# Shaping a minibinder against an alligator SAP domain protein

The target is the SAP domain-containing protein of Alligator mississippiensis.

Target sequence: MADEYDHMTVVDLKELMKERGLPVRNEQKREYLIKILCDNDQAARSPPPAHTEPTGGPKGLSFEWDFRKYQLQLEAEEREHKFKHELELDRMELETKHQCEELEAQCQHEKEQHEQEARKAQHQ

Starting minibinder sequence: SDEIEFRVKGLTFFLVQEKSGRWLMIVVPERYGTPRVFALDESMADVFREAGLDMGEARLSQLSPRERRRLRRAMRRKMRRLLQ

Co-folded model of the target and the binder:
């Protein structure tokens, strides 16, 4: 399913979306289009066969339960995104510190060379 | 394209109908997160009735502008409650 869409262009994906009656926006990224199409395929394959919930005990189990699970998934993705963002900021800070240390070392090296050359000029 | 669009708490919702008559809800996070497609079922029939519609008979392409606004409003209220 998803592998089939990986070979299609964005234009092809948008045309397929339109054929299925799914909304298309100009800013939608390719990966979002593929996800929507894959979910649409899965929703079509698991239509509840005549949802005769014979007892009516646990109610509202289809859409509302699936949406609640999706909310939990979004919260987990938000935590993961925040975590990755914090790691990237930490990485950038460490890289900046390293670059500053390299520059300071280079400046110190040049200062020492200048002082050494001044001493040589003084003896000569 | 024929859809009803609304936003609740950082999510954009698109209510659409397949040619078969089945109703779908497409949910797209505005900032980050994976979008998802849901098939609506009988649990949503009350929302359609709040808008004066029969979920099994209504056709999105045939709704008046007033009916679209009522359905959007009712659906938005429902999703807001689910997101609490």
């Amino acid at each position: 399913m998803a592998d089939e869409y990986d070979h299609m262009t964005v234009v092809d994906l948008k045309e397929l979306m339109k054929e299925r009656g799914l909304p298309v926006r100009n800013e939608q990224k390719r990966e979002y289009l593929i996800k929507i199409l894959c979910d649409n395929d899965q929703a079509a394959r698991s239509p509840p066969p005549a949802h005769t919930e014979p007892t009516g005990g646990p109610k509202g189990l289809s859409f509302e339960w699936d949406f609640r699970k999706y909310q939990l998934q979004l919260e987990a993705e938000e935590r993961e995104h925040k975590f990755k963002h914090e790691l990237e900021l930490d990485r950038m800070e460490l890289e900046t510190k390293h670059q500053c240390e390299e520059l300071e070392a280079q400046c110190q090296h040049e200062k020492e060379q200048h002082e050494q050359e001044a001493r040589k000029a003084q003896h000569q | 394209s024929d859809e009803i669009e609304f936003r609740v708490k950082g999510l954009t919702f698109f209510l659409v109908q397949e040619k078969s008559g089945r109703w779908l809800m497409i949910v797209v996070p505005e900032r980050y997160g994976t979008p998802r497609v849901f098939a609506l079922d009988e649990s949503m029939a009350d929302v359609f009735r709040e808008a004066g519609l029969d979920m099994g008979e209504a056709r999105l392409s045939q709704l008046s502008p007033r009916e679209r606004r009522r359905l959007r409003r009712a659906m938005r209220r429902k999703m807001r409650r689910l997101l609490q």

Every structure and effect described here comes from computational prediction, not measurement.

## The binder's strands and neighboring loops

Q: What does Pro35→His/Arg76→Glu do for the starting binder?

A: The pair is computed to be neutral, so the starting sequence remains the working design. The loop residue Pro35 nestles against the target's Tyr32, Lys35 and Ile36, whereas histidine keeps only Tyr32. The binder's Val37 also loses its contact with target Ile36 and its backbone hydrogen bond to Asp39. Position 76 has no lasting contact either way, and the contacts do not explain why the losses are tolerated.

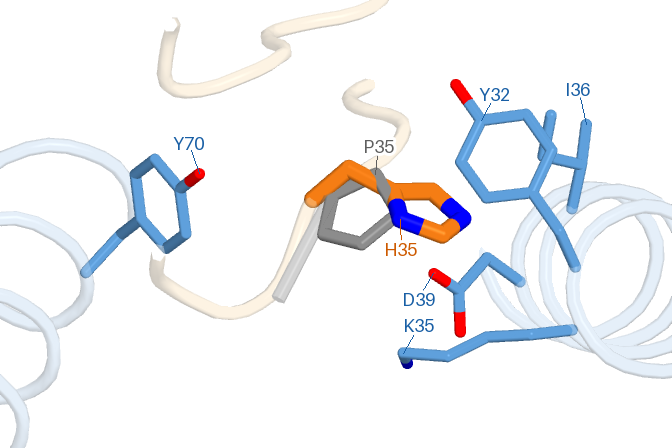
Pro35→His, with the old side chain in gray, the new one in orange and target residues including Tyr32, Lys35 and Ile36 in blue. Here and below, any dashes link polar atoms that lie close in one sampled model; the description keeps to bonds found in a majority of the models.

Q: How does Glu3→Arg/Leu24→Tyr fare?

A: It is computed to make little difference and is set aside. The loop's Arg3 stays against target Pro23 and adds a hydrogen bond to the backbone of target Val24, while the binder's Tyr24 finds no steady partner. Hydrogen bonds from the binder's Arg22 and Val37 disappear, perhaps offsetting the gain.

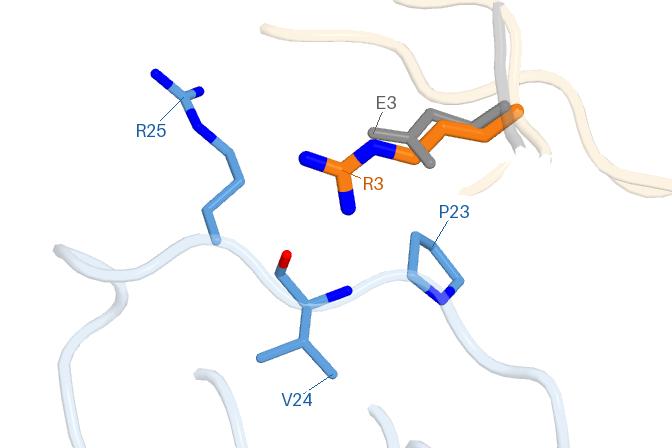
Glu3→Arg beside the target's Pro23, Val24 and Arg25.

Q: What follows from Arg22→Glu/Arg36→Glu/Leu82→Ile?

A: The computed effect is neutral, and the working design stands. Position 22 gives up a hydrogen bond to the target's Ala43 backbone. Glu36, on the fourth strand, forms a salt bridge with target Lys35 but sits near the negative Asp39, so attraction and repulsion may cancel. Ile82 preserves leucine's contacts with target Glu64 and Phe67.

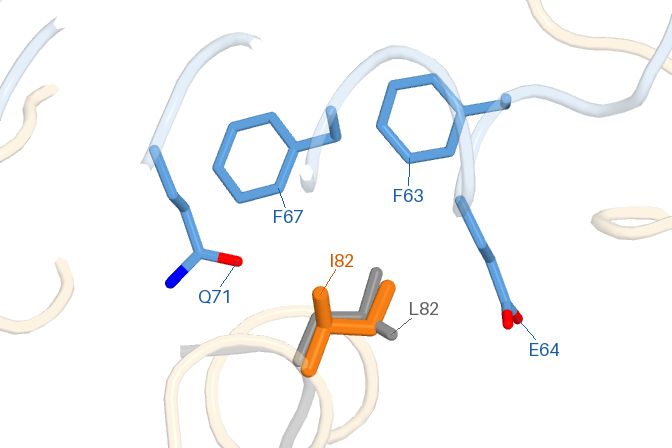
Leu82→Ile with the target's Phe63, Glu64, Phe67 and Gln71.

Q: What about Pro35→Leu/Val37→Trp/Phe38→Ile, in and just before the fourth strand?

A: This variant is also computed to be neutral and is not kept. Leu35 trades target Tyr32 for Asp39. The bulky Trp37 meets target Asn40 in place of Ile36 and Asp39, losing the backbone hydrogen bond. Ile38 lets go of target Tyr70 but retains Phe63, Asp66 and Phe67. New contacts elsewhere, including the binder's Met25 against target Phe63, may compensate.

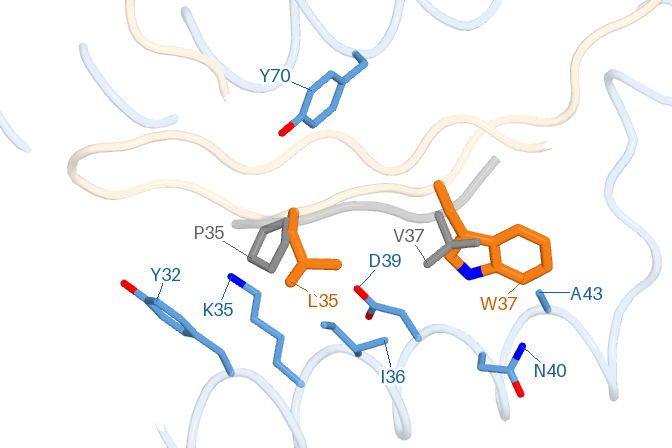
Pro35→Leu/Val37→Trp near the target's Tyr32, Lys35, Ile36, Asp39 and Asn40.

Q: How does the binder respond to Ile26→Lys/Leu40→Phe/Glu42→Ser?

A: No clear change is computed, so the mutations are dropped. Ile26, on the third strand, rests on the target's nonpolar Pro23 and Ile36, while the charged lysine merely grazes Gly21. Phe40 keeps leucine's contact with target Phe63, and position 42 stays unengaged. The binder shifts and loses contacts with target Arg25, so a similar outcome can conceal a different fit.

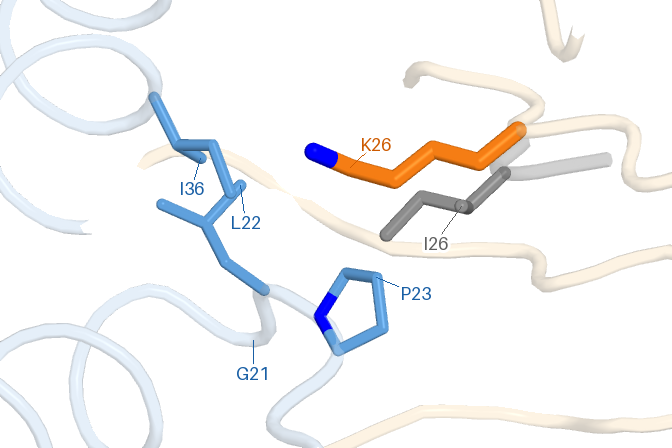
Ile26→Lys with the target's Gly21, Leu22, Pro23 and Ile36.

## The target's aromatic helix

Q: What happens with Glu5→Leu/Phe13→Leu, on the first two strands?

A: The result is computed to be neutral, leaving the working design unchanged. Glu5's salt bridge to target Arg25 and Phe13's contact with target Phe67 both vanish, and neither leucine supplies a replacement. Those interactions appear dispensable here.

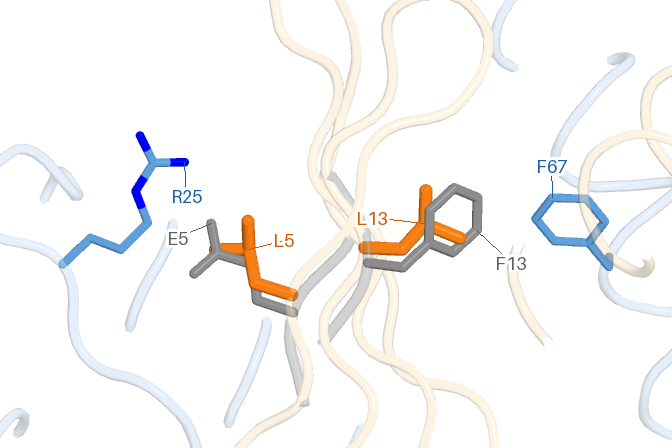
Glu5→Leu/Phe13→Leu with the target's Arg25 and Phe67.

Q: Where does Thr34→His/Leu82→Tyr lead?

A: It is computed to be about level with the working design and is not adopted. His34 retains a backbone hydrogen bond to target Tyr70 but loses threonine's bonding to Glu77. On the binder's second helix, the larger Tyr82 adds contact with target Phe63 and a backbone hydrogen bond to Gln71, while the binder's Lys78 loses its salt bridge to target Glu64. Gains and losses plausibly balance.

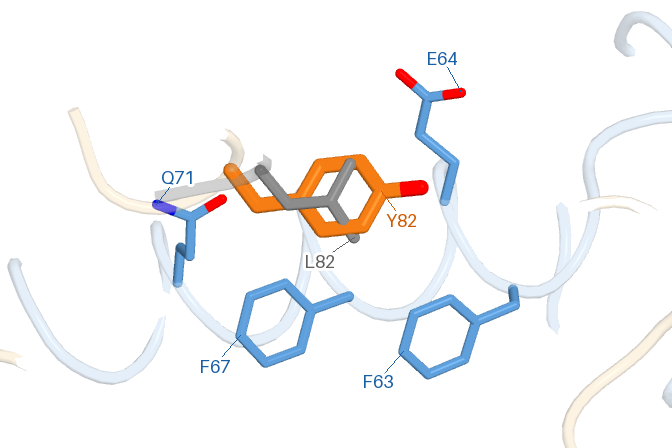
Leu82→Tyr among the target's Phe63, Glu64, Phe67 and Gln71.

Q: What is the effect of Asp41→Glu/Leu83→Glu?

A: Essentially none is computed, and neither mutation stays. The loop residue Asp41 touches target Ser62 and hydrogen bonds to the Phe63 backbone; glutamate, one carbon longer, only brushes them. Glu83 still lies against target Phe67, possibly through its nonpolar stem, but no longer meets Gln71.

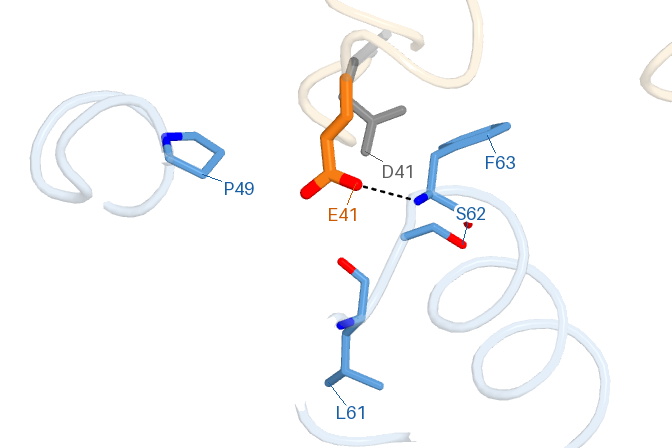
Asp41→Glu near the target's Pro49, Leu61, Ser62 and Phe63.

## The target's loop at Pro23 and Arg25

Q: How does Phe14→Glu/Ile26→Leu compare?

A: It is computed to be neutral and is left behind. Phe14, on the second strand, lies against target Pro23 and Arg25. Glutamate keeps the proline contact and forms a salt bridge with the arginine, which may be an even exchange. Leu26, nonpolar like isoleucine, maintains contact with target Pro23 and Ile36.

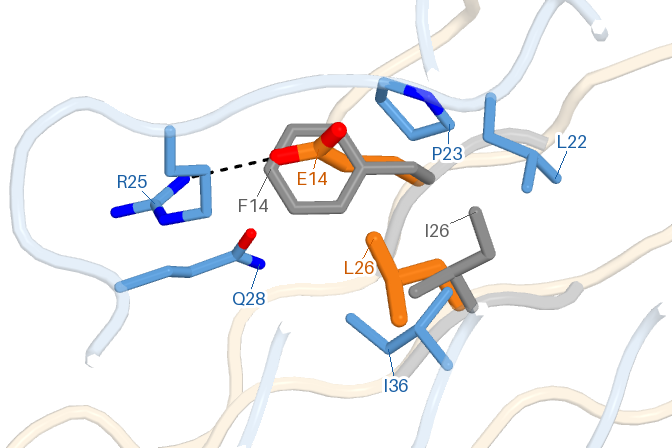
Phe14→Glu/Ile26→Leu with the target's Pro23, Arg25 and Ile36.

Q: And Glu3→Tyr/Phe14→His?

A: Again the computed effect is negligible, and the working design holds. Both new rings touch target Pro23, as their predecessors do, and the polar His14 hydrogen bonds to target Arg25. The binder's Pro35 slips away from target Ile36.

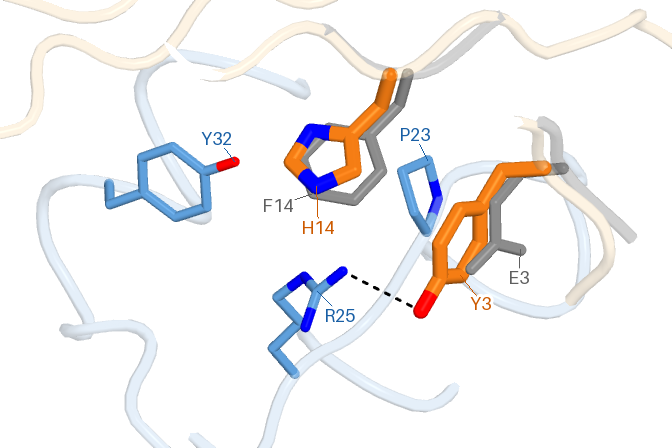
Glu3→Tyr/Phe14→His with the target's Pro23, Arg25 and Tyr32.

Q: What comes of Phe14→Trp/Pro35→Ala?

A: This pair is computed to be neither favorable nor unfavorable, and is not retained. The broad Trp14 ring covers target Pro23 and Arg25 and extends to Gln28. The small Ala35 keeps target Tyr32 but loses Lys35 and Ile36, so contact grows at one site and shrinks at the other.

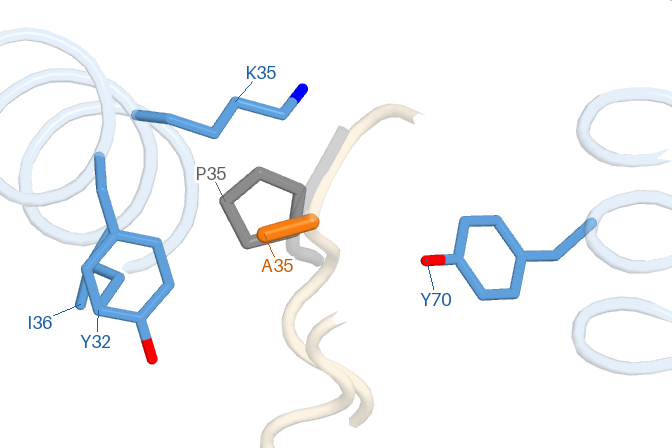
Pro35→Ala with the target's Tyr32, Lys35, Ile36 and Tyr70.

## Around the binder's third and fourth strands

Q: What does Glu3→His/Ala39→Pro bring?

A: It is computed to be favorable and becomes the working design. His3 touches target Pro23 just as glutamate does. At the end of the fourth strand, Ala39 only skims target Ala43, whereas proline settles against it. Proline's ring adds nonpolar surface and restricts the backbone, either of which could help, although this variant cannot separate the two mutations.

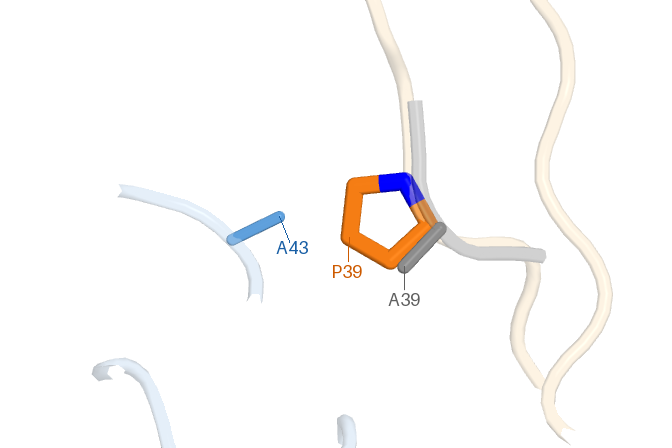
Ala39→Pro beside the target's Ala43.

Q: How does Met25→Ile/Ile26→Met, a swap of third-strand neighbors, turn out?

A: The swap is computed to be favorable, and both mutations carry forward. Ile25 engages target Phe63, where Met25 has no consistent contact. Ile26 touches only target Pro23 in the preceding working design, and the longer, flexible methionine reaches Ile36 too. The binder's Arg36 also gains a salt bridge to target Asp39, and its Gly33 a backbone hydrogen bond to target Tyr32. A closer nonpolar fit on both faces of the strand may outweigh the packing lost at binder Pro35 and Met79.

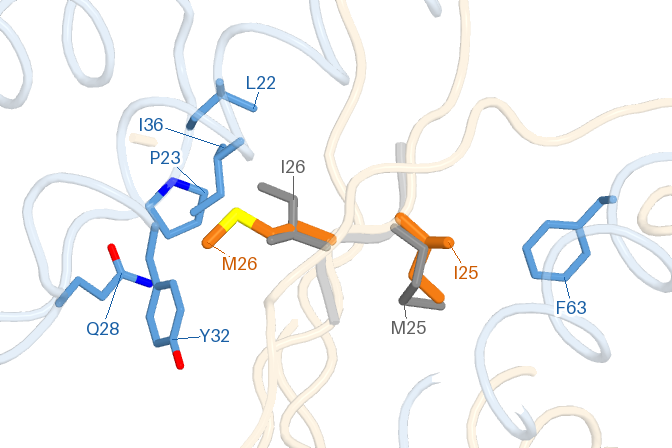
Met25→Ile/Ile26→Met with target residues including Pro23, Ile36 and Phe63.

Q: What happens with His3→Glu/Leu40→Val?

A: The computed outcome is neutral, so His3 and Leu40 stay in the working design. The restored Glu3 touches target Pro23 and forms a salt bridge with Arg25, while the shorter Val40 loses target Phe63. This hints that Pro39 matters more than His3 in their earlier pairing, though the valine clouds the comparison.

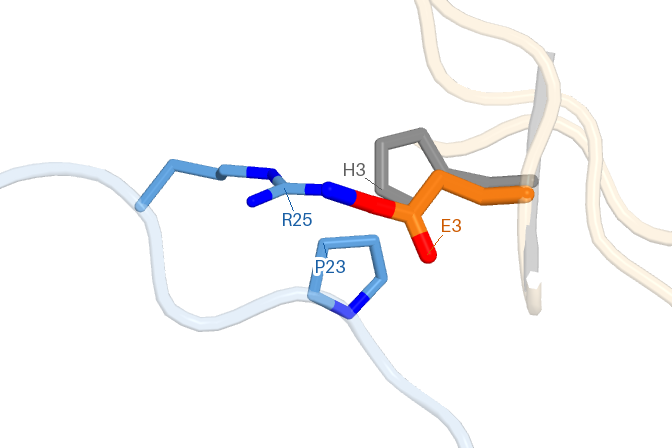
His3→Glu beside the target's Pro23 and Arg25.

Q: What does Ser1→Asn/Phe14→Gln/Ile25→Ser do?

A: It is computed to be strongly unfavorable and is discarded. Asn1 loses only a faint contact with target Gly21. Gln14 keeps target Pro23 but loses Arg25, which the earlier replacements at that position all retain. The small, polar Ser25 gives up target Phe63. Either of these last losses could matter, and serine may also support the strand less well than isoleucine or methionine, but no mutation is tested alone.

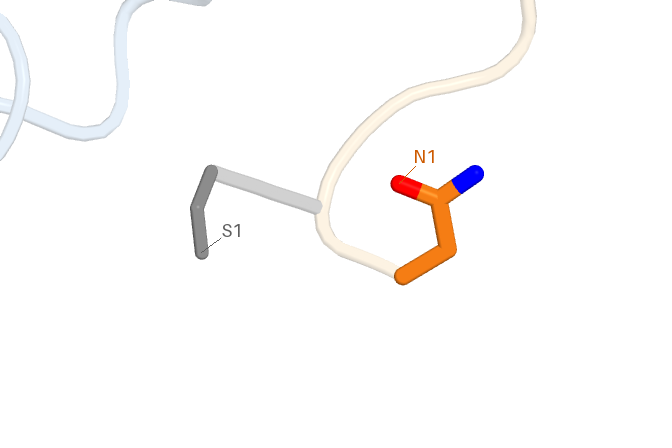
Ser1→Asn, with the old binder laid onto the new pose and no target residue close enough to draw.

## The edges of the interface

Q: How does Arg22→Met/Leu40→Val/Glu42→Pro perform?

A: The combination is computed to be favorable, and all three mutations join the working design. Arg22 hydrogen bonds to the target backbone at Ala43 and Ser46; methionine instead lies against Ala43, Pro47 and Pro48. In the binder's first helix, Pro42 meets target Pro49, where glutamate has no stable partner. Val40 leaves target Phe63 and grazes Pro48, which the binder's Pro39 and Asp41 now contact too. Nonpolar side chains plausibly suit this proline-rich loop, though the credit belongs to the set.

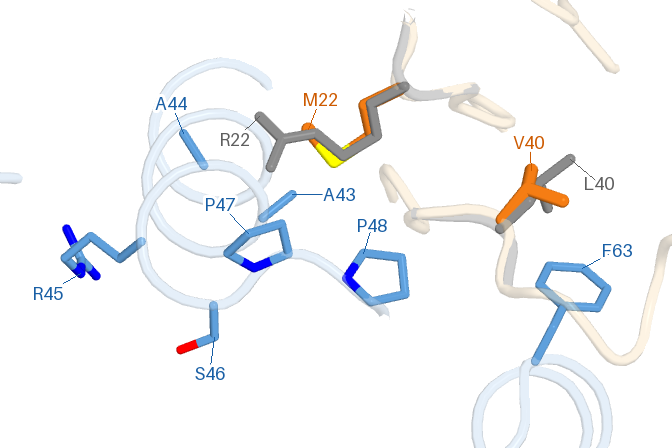
Arg22→Met/Leu40→Val with the target's Ala43 through Pro48 and Phe63.

Q: What about Leu11→Ala/Pro29→Lys?

A: This variant is computed to be neutral and is not taken up. Shortening Leu11 removes its contact with target Leu74, while Lys29 leans on that same leucine, which proline scarcely reaches. Lysine's long hydrocarbon stem may stand in for the lost side chain.

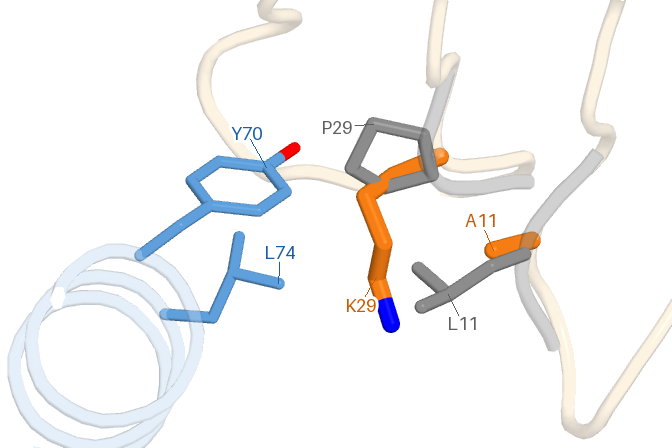
Leu11→Ala/Pro29→Lys near the target's Tyr70 and Leu74.

## The whole interface

The best design carries Glu3→His/Arg22→Met/Met25→Ile/Ile26→Met/Ala39→Pro/Leu40→Val/Glu42→Pro. It is computed to be far more favorable than the start, and its interface is predicted with confidence.

Final sequence: SDHIEFRVKGLTFFLVQEKSGMWLIMVVPERYGTPRVFPVDPSMADVFREAGLDMGEARLSQLSPRERRRLRRAMRRKMRRLLQ

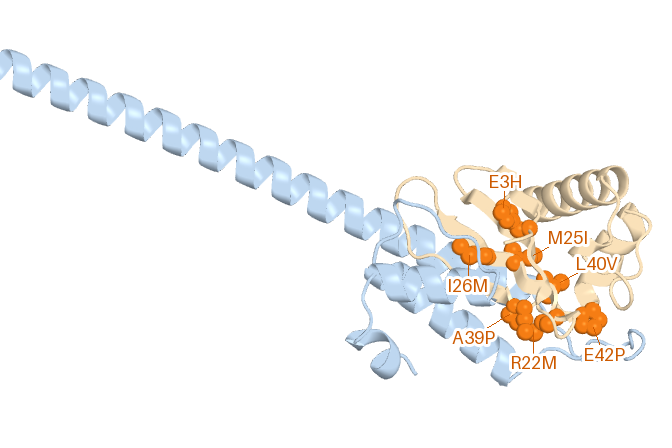
The final complex, with the target in pale blue, the binder in pale orange and side chains that differ from the start as orange spheres.

The predictions favor a binder that covers several nonpolar patches at once. Its Ile25 meets target Phe63, its Met26 spans target Pro23 and Ile36, and its Met22, Pro39 and Pro42 cover target Ala43 and the prolines at 47 to 49. These residues arrive in groups, so the evidence supports the nonpolar pattern more firmly than any single choice.

Around them, the binder's hydrophobic Val27, Phe38, Met44, Leu82 and Leu83 line the target's aromatic Phe63, Phe67 and Tyr70. Binder Thr34 and Asp41 and the backbone of Val37 add hydrogen bonds, although variants that lose some of these show no net computed cost. Binder positions 3 and 35 tolerate varied side chains, and position 14 accepts aromatic, acidic or hydrogen-bonding ones that engage target Arg25.

The predictions argue against combining a small polar residue at binder position 25 with a residue at 14 that lets go of target Arg25. They also give little reason to chase an extra salt bridge or hydrogen bond at the expense of other contacts: every favorable variant adds nonpolar contact with the target.